User: The target is a bacterial gamma carbonic anhydrase family protein.

Target sequence: MIRELGEKRPKIAESAFVSEAAYVVGDVEIGENSSVWPGAVLRAERFRIRIGSNSNIQDNCVVHAGFSDAEIGNNVTIAHGSMIHCARIGNHVFIGMHTVLNNQSEIDDFCMIGAYSMLKDHFKVPTRSLAVGIPVRIVRALNDQELERILSGSNFYVELAKEFKKSGL

Starting binder: GYEFSKNQRIAFRILDEFLDEARKKGDSKAKKAVLKAMRAIINNPELTEPERDDDEIRKFLEDMVKALASKQ

Here is the predicted structure of the unmutated complex.
């Protein structure tokens, strides 16, 4: 479902896929080939949600721009059940499932966040980092295999979204 | 933590453009070459150091991607 809130209207690129079982409301922009999967909620009643290209917001994720903007860059994977609350994510990032990004947290480019992780308010993950835990700590730089996974990881969802979109889902 | 150089960040922006083009065309060979180029620039910052502006970086990356694609 894609809904307006007053004059705040979602703007969704033609090639993007938004599941009929997702809920998208307010000032939301979604770039080319990005996808929003069943049960996901994107709610932007006072601030903006901006999602770049080739990114995927997987099943049951929540992105909320309640107190400041939420920004998600290009080639980002946000795995099942994650919460992005007023946070900024750069490009080529993998967010493991059931992860929480709290207010004003930031993740720079080429990062991997472990499943079941939590970023405190204002926490910043610098480029090329592996961060895990509750709350997260930066464990180390990504190795070559992890970089390869992130660099190729959004492709699966870009292709799968084309199949779902073609089927009218 | 790690910090990318100015030239690396310019290179990543250009390579993302190439990646988008390859995906739009369905060109799997070009897509793989672009990803290999990104990994190379991430691991070898010096590859972009001789270049002085965006146009020189773009030309270098075009040549690199073409070479990487031809090896597949």
């Amino acid at each position: 479902m894609i809904r307006e809130l007053g004059e705040k209207r979602p703007k969704i690129a033609e090639s993007a896929f938004v599941s009929e079982a997702a809920y998208v409301v307010g000032d939301v922009e979604i770039g080319e080939n990005s996808s929003v999967w069943p049960g996901a909620v994107l709610r932007a009643e006072r601030f903006r949600i901006r999602i770049g290209s080739n990114s995927n917001i997987q099943d049951n994720c929540v992105v909320h721009a309640g107190f400041s903007d939420a920004e998600i860059g290009n080639n980002v994977t946000i795995a099942h059940g994650s919460m992005i609350h007023c946070a900024r994510i750069g490009n080529h990032v993998f967010i493991g499932m059931h992860t929480v990004l709290n207010n004003q947290s930031e993740i720079d480019d080429f990062c991997m966040i472990g499943a079941y992780s939590m970023l405190k308010d204002h926490f910043k993950v610098p480029t090329r980092s592996l961060a895990v835990g509750i709350p997260v700590r930066i464990v180390r730089a990504l190795n070559d295999q992890e970089l390869e996974r992130i660099l190729s990881g959004s492709n699966f969802y870009v292709e799968l979204a084309k199949e779902f979109k073609k089927s009218g889902l | 933590g790690y910090e990318f150089s100015k030239n690396q960040r310019i290179a990543f922006r250009i390579l993302d453009e190439f990646l988008d083009e390859a995906r739009k065309k369905g060109d799997s060979k070009a897509k793989k070459a672009v990803l290999k180029a990104m990994r190379a620039i991430i691991n070898n910052p010096e590859l972009t150091e001789p270049e002085r502006d965006d146009d020189e970086i773009r030309k270098f990356l075009e040549d690199m991607v073409k070479a990487l694609a031809s090896k597949q």

All structures and binding changes here are computed predictions, not lab measurements. For the first trial, characterise the predicted effect of the binder mutations F4L and R9W.

Advisor: Unfavourable: predicted binding suffers. In the parent sequence, loop residue F4 rests against target F110 and T127, while R9 in helix 1 grazes the acidic D108 and D109. The variant has no reliable pose, so the cause is unclear.

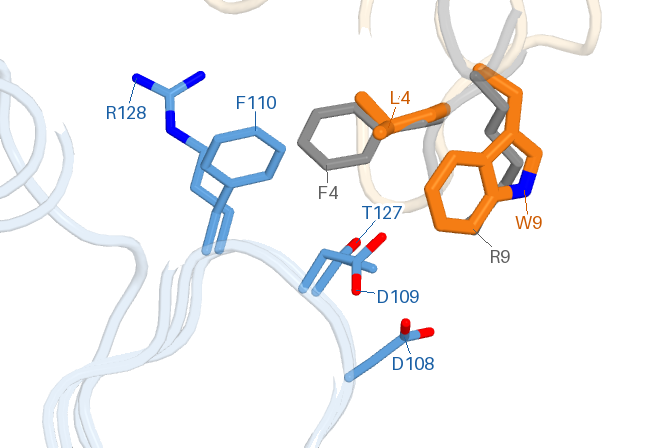
F4L and R9W overlaid on the parent pose near D108, D109 and F110, with old side chains gray, new ones orange and target residues blue. Each close-up shows one of several predicted models, with close polar atoms joined by dashes; the description keeps to bonds found in a majority of the models.

User: Is the interaction likely to be reinforced by R23N and K31I?

Advisor: No, it is likely left as is. In helix 1, R23 hydrogen-bonds to target N75, S154 and N155. The shorter N23 bonds to N54 and N155 and adds a backbone bond with K162, perhaps an even trade. In helix 2, I31 only brushes N155, where K31 packs. The parent sequence stays.

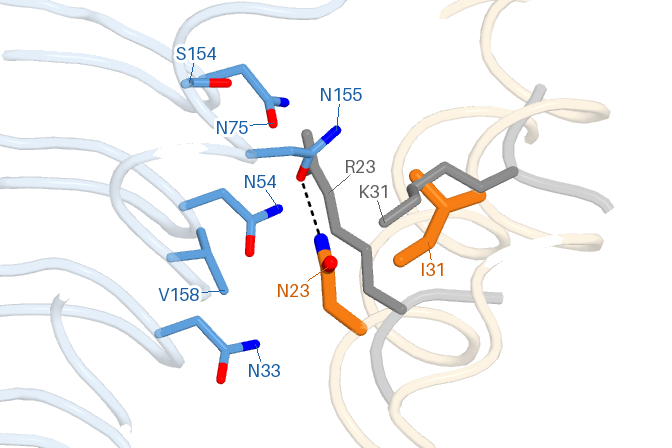
R23N and K31I near target N54, N75 and N155.

User: Do K31V and I42Y weaken the modelled interaction?

Advisor: No, it tightens greatly, and this becomes the parent sequence. V31 largely withdraws from target N155. Y42, in helix 2, meets the same target residues as isoleucine: F110, R128 and L147. Its ring may suit these aromatic, cationic and aliphatic neighbours better, though neither mutation is tested alone.

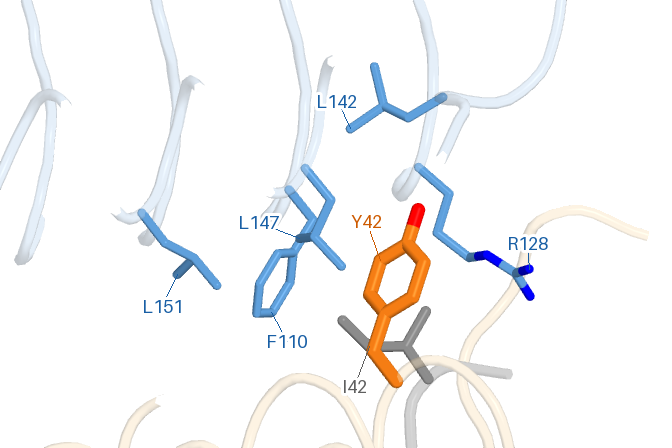
I42Y beside target F110, R128 and L147.

User: Which direction does predicted binding move with D16F and R23H?

Advisor: Sharply downward. In helix 1, D16 hydrogen-bonds to target N75 and H92, and R23 to N54 and N155. Phenylalanine cannot replace the aspartate's bonds, and histidine's rigid ring may fit poorly, but no dependable pose emerges to confirm either idea.

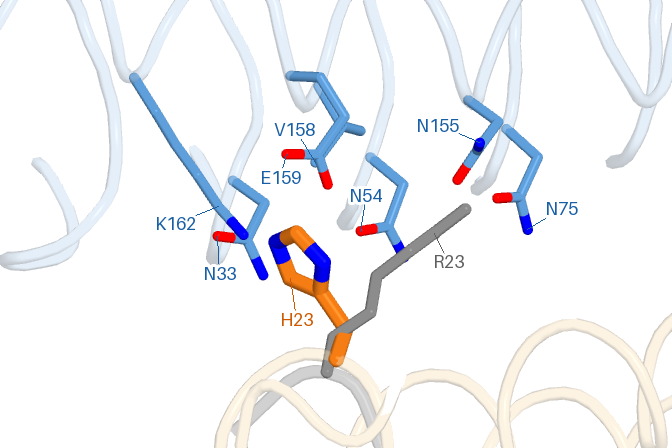
R23H overlaid on the parent pose near target N54, N155 and V158.

User: How would you characterise E3D with F12Y?

Advisor: Unfavourable: binding is expected to suffer. Loop residue E3 sits near the like charge of target D108, whereas D3 skims T127 and R128. In helix 1, Y12 keeps the contact F12 makes with target F110, but binder Y42 loses its own. The added hydroxyl may disturb this aromatic cluster.

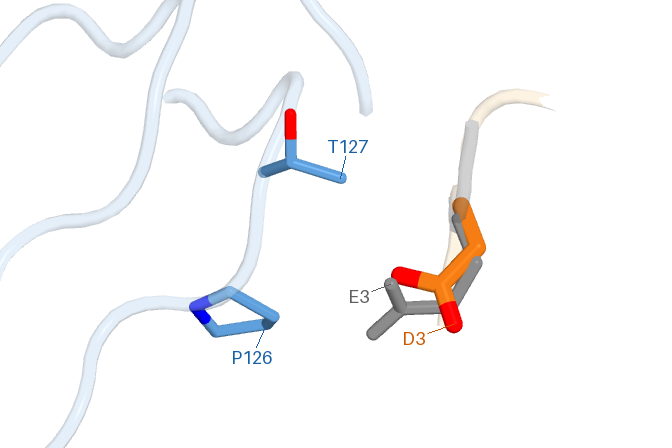
E3D near target P126 and T127.

User: Are F12Y and Y42E likely to reinforce the interaction?

Advisor: No, they likely undermine it severely, and the binder has no convincing pose. Both original rings lie against target F110. Glutamate could in principle pair with target R128, but it probably serves the nonpolar F110 and L147 poorly.

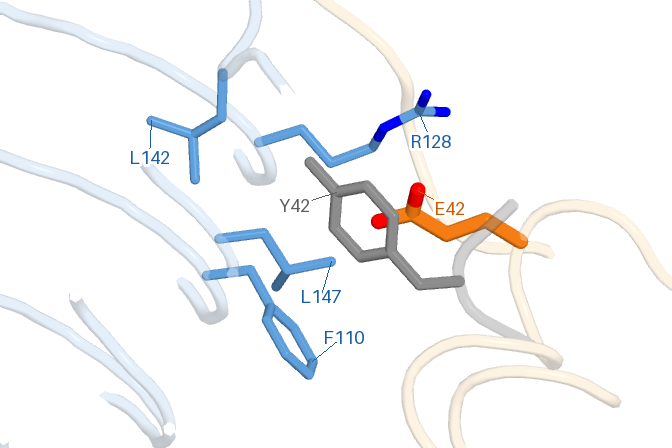
Y42E overlaid on the parent pose beside target F110, R128 and L147.

User: Do F4I and Y42W weaken the interaction?

Advisor: Yes, they are predicted to weaken it. I4 retains the contacts of F4 with target F110, T127 and R128, and W42 keeps tyrosine's partners while also reaching L142. However, binder Y2 loses its backbone hydrogen bond to target T127, and binder R39 leaves L151. The larger ring may displace its neighbours.

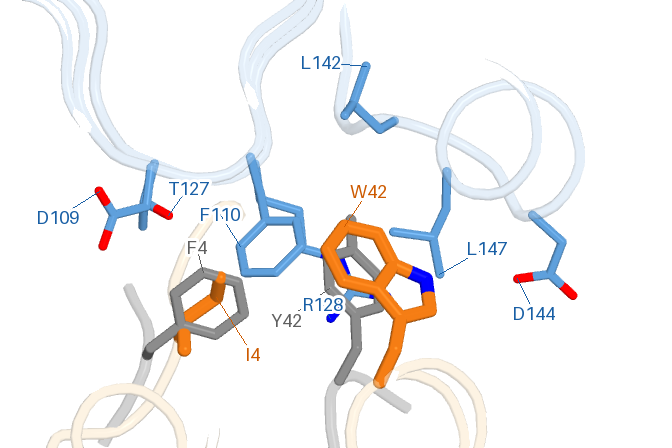
Y42W and F4I among target F110, T127, R128 and L142.

User: Which way does modelled binding go with E3A and R9S?

Advisor: Downward. A3 removes the like charge near target D108, but S9 gives up the salt bridges that R9 makes to D108 and D109 in this parent sequence. Losing that charge pairing may outweigh any relief, and binder Y2 also drops its bond to target T127.

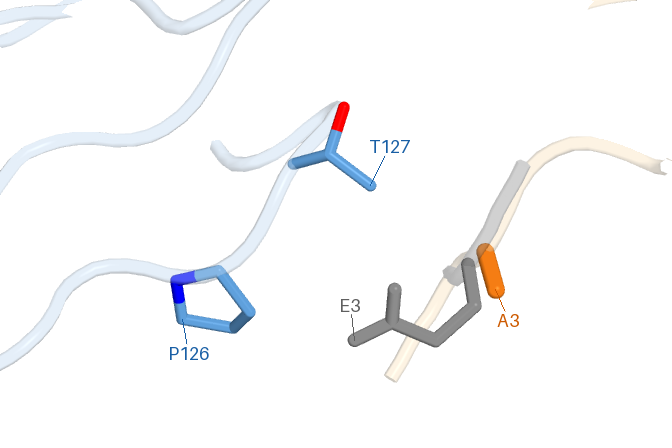
E3A beside target P126 and T127.

User: Characterise the effect of F12L and Y42I.

Advisor: Unfavourable: computed binding declines. L12 still meets target F110, and I42 still meets F110, R128 and L147. With the partners unchanged, the contacts explain little, though flat rings may cover this patch better than branched side chains.

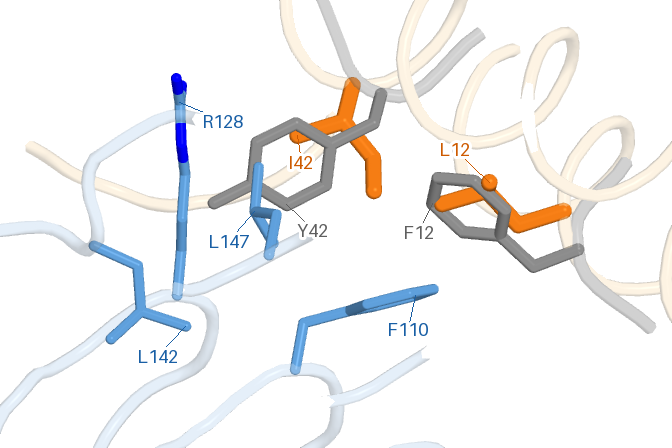
Y42I and F12L around target F110, R128 and L147.

User: Is binding likely to be reinforced by Y2M and R23M?

Advisor: No, it is likely much undermined, with no trustworthy pose. Loop residue Y2 lies against target R140 and A141, and methionine removes its ring. At position 23, methionine cannot reproduce the side-chain hydrogen bonds to target N54 and N155, a plausible cost.

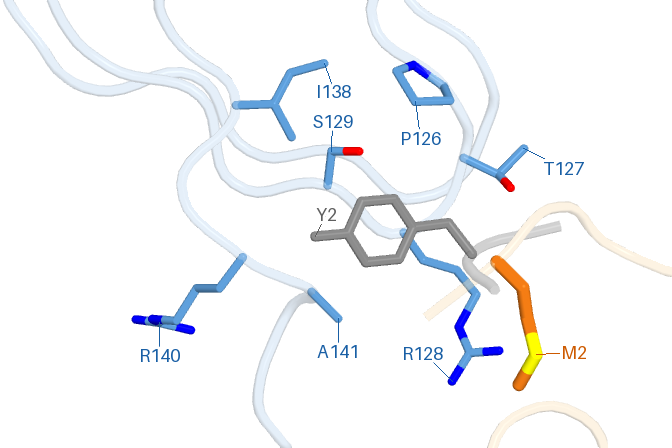
Y2M overlaid on the parent pose near target T127, R140 and A141.

User: Do D20A and Y42K weaken the predicted interaction?

Advisor: Yes, greatly, and the binder's placement becomes uncertain. In helix 1, alanine removes the group through which D20 hydrogen-bonds to target N54. Lysine replaces a ring with a positive charge near target R128, which may repel it.

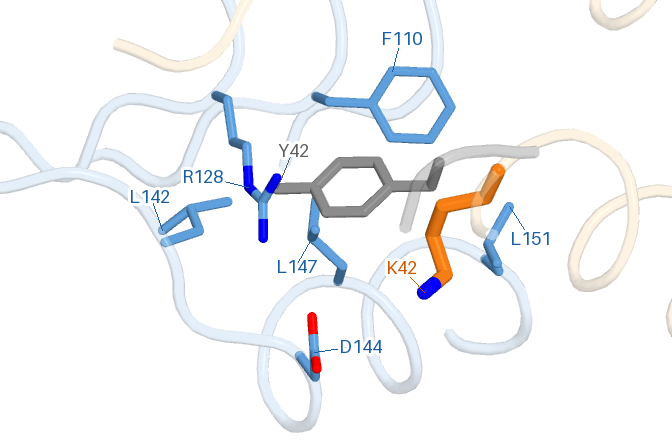
Y42K beside target F110, R128 and L147.

User: Where does predicted binding move with Y2L and R23N?

Advisor: Upward, giving a new parent sequence. L2 settles against target R128, giving up tyrosine's contacts with T127, R140 and A141. N23 preserves the hydrogen bonds to target N54 and N155 and the contact with V158, and adds a backbone bond with K162. R23N is neutral alongside K31I, so the gain may depend on L2 or on the changed background.

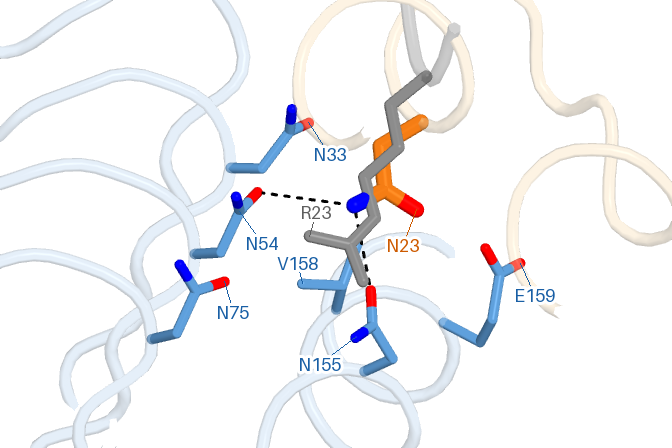
R23N near target N54, N155 and V158.

User: Characterise what D20S and R39K do to binding.

Advisor: Neutral: predicted binding is essentially unaltered, so the parent sequence stays. S20 trades the hydrogen bond to target N54 for a backbone bond with N33. In helix 2, K39 loses arginine's contact with target L147 but keeps the salt bridge to E148, so either positive residue may serve.

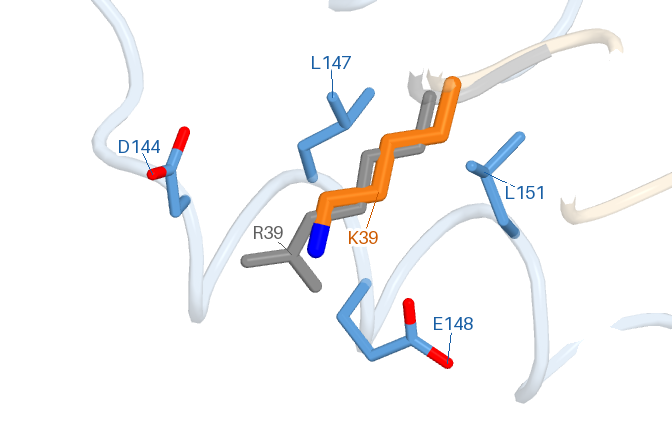
R39K near target L147 and E148.

User: Are E3D and F12D likely to reinforce the interaction?

Advisor: No, they likely undermine it badly, leaving no credible pose. E3 only grazes target T127 and R128, whereas F12 lies against F110. Putting a charged carboxylate against that nonpolar ring is the more plausible problem.

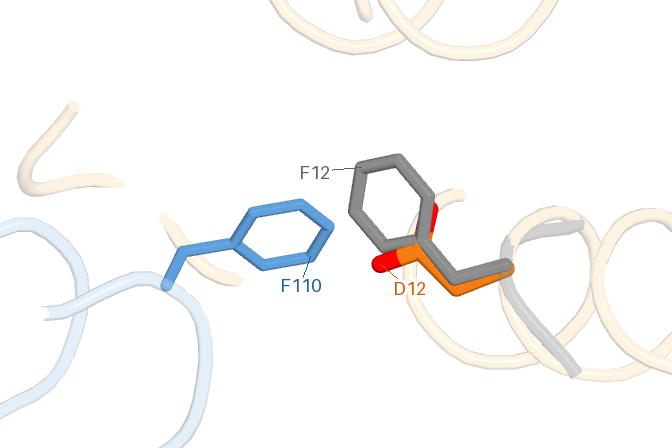
F12D overlaid on the parent pose beside target F110.

User: Do F4L and Y42R weaken the modelled interaction?

Advisor: Yes, by a large margin, and no pose is dependable. F4 and Y42 both contact target F110 and R128. Leucine keeps position 4 nonpolar, but arginine, like glutamate and lysine, brings charge to position 42, which seems to tolerate it poorly.

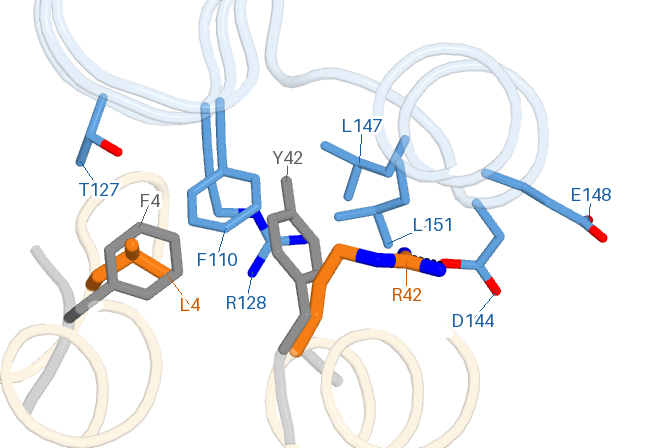
Y42R and F4L near target F110, R128 and L147.

User: Which direction does computed binding take with D20T and L35Q?

Advisor: Upward, and this becomes the parent sequence. T20 keeps the hydrogen bond to target N54, adds a backbone bond with N33 and nestles against E32 and S53. It also removes a negative charge near E32. In helix 2, Q35 replaces leucine's packing on target L151 with a hydrogen bond to that residue's backbone. Either mutation could account for the gain.

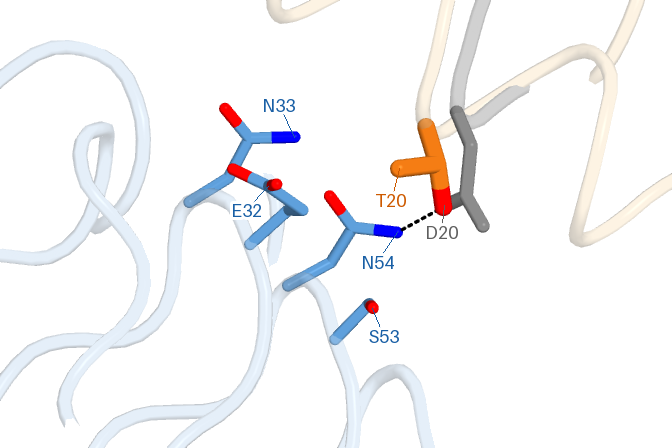
D20T among target E32, N33, S53 and N54.

User: Characterise the effect of R39Y and Y42W.

Advisor: Unfavourable: predicted binding suffers. Both new residues hydrogen-bond to target D144, and W42 again reaches L142. But Y39 forfeits the salt bridge to E148, while binder L2 loses its backbone bond to target T127 and binder M38 leaves F110. The extra bulk may unsettle the surrounding fit.

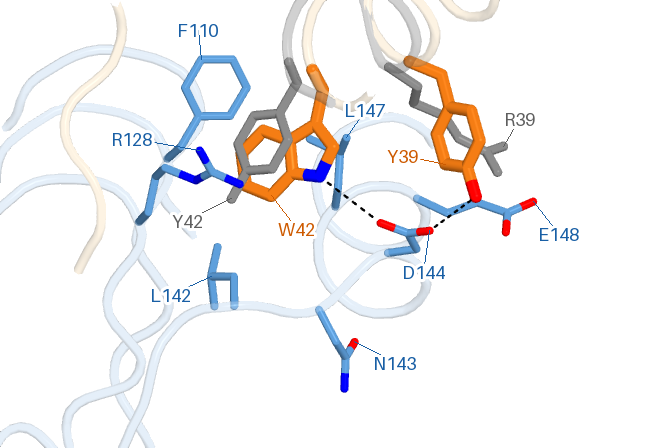
Y42W and R39Y near target F110, L142, D144 and E148.

User: Is the interaction likely to be reinforced by F4L and L61M?

Advisor: No, it is likely left as is, and the parent sequence stays. L4 meets target F110, T127 and R128 just as F4 does, and position 61 in helix 3 makes no lasting target contact with either residue. Leucine therefore looks acceptable here, pointing to R9W and Y42R as the likelier causes of the earlier losses with F4L.

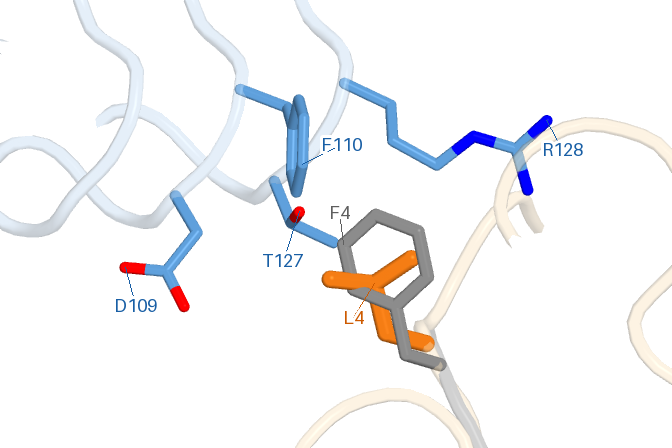
F4L beside target F110, T127 and R128.

User: Which design is best overall?

Advisor: The one carrying Y2L, D20T, R23N, K31V, L35Q and I42Y. It has a confidently modelled interface and is predicted to bind far better than the starting binder.

Final sequence: GLEFSKNQRIAFRILDEFLTEANKKGDSKAVKAVQKAMRAIYNNPELTEPERDDDEIRKFLEDMVKALASKQ

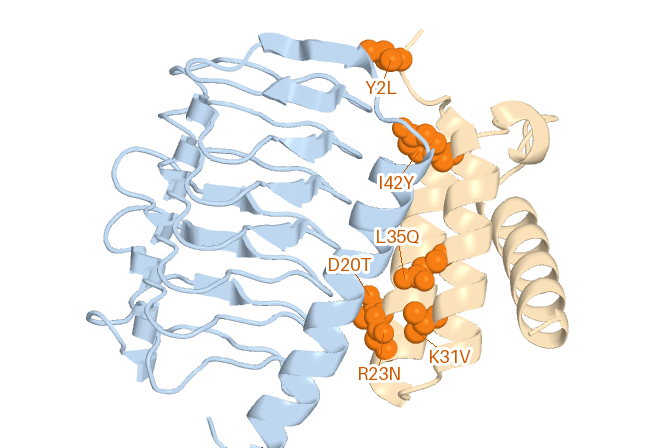
The final complex, with the target pale blue, the binder pale orange and side chains that differ from the start as orange spheres.

User: What does this target want from a binder?

Advisor: The predictions favour nonpolar cover around target F110, supplied by binder F4, F12, M38 and Y42. Tyrosine fares best at position 42, where it also meets target R128 and L147, and phenylalanine fares best at 12. Position 4 accepts phenylalanine or leucine, and L2 adds contact with target R128.

Along helix 1, they favour compact hydrogen-bonding residues: D16 for target N74, N75 and H92, T20 for the E32 to N54 surface patch, and N23 for N54 and N155. Binder K24 pairs with target E32. In helix 2, Q35 bonds to the backbone of target L151, and arginine or lysine at 39 pairs with E148. Arginine is also worth keeping at 9, near target D108 and D109.

The largest predicted losses accompany charge at binder positions 12 or 42, or nonpolar replacements at 16, 20 or 23, and tryptophan at 42 also appears only in weaker variants. Because every trial pairs mutations, these preferences for single positions remain inferences.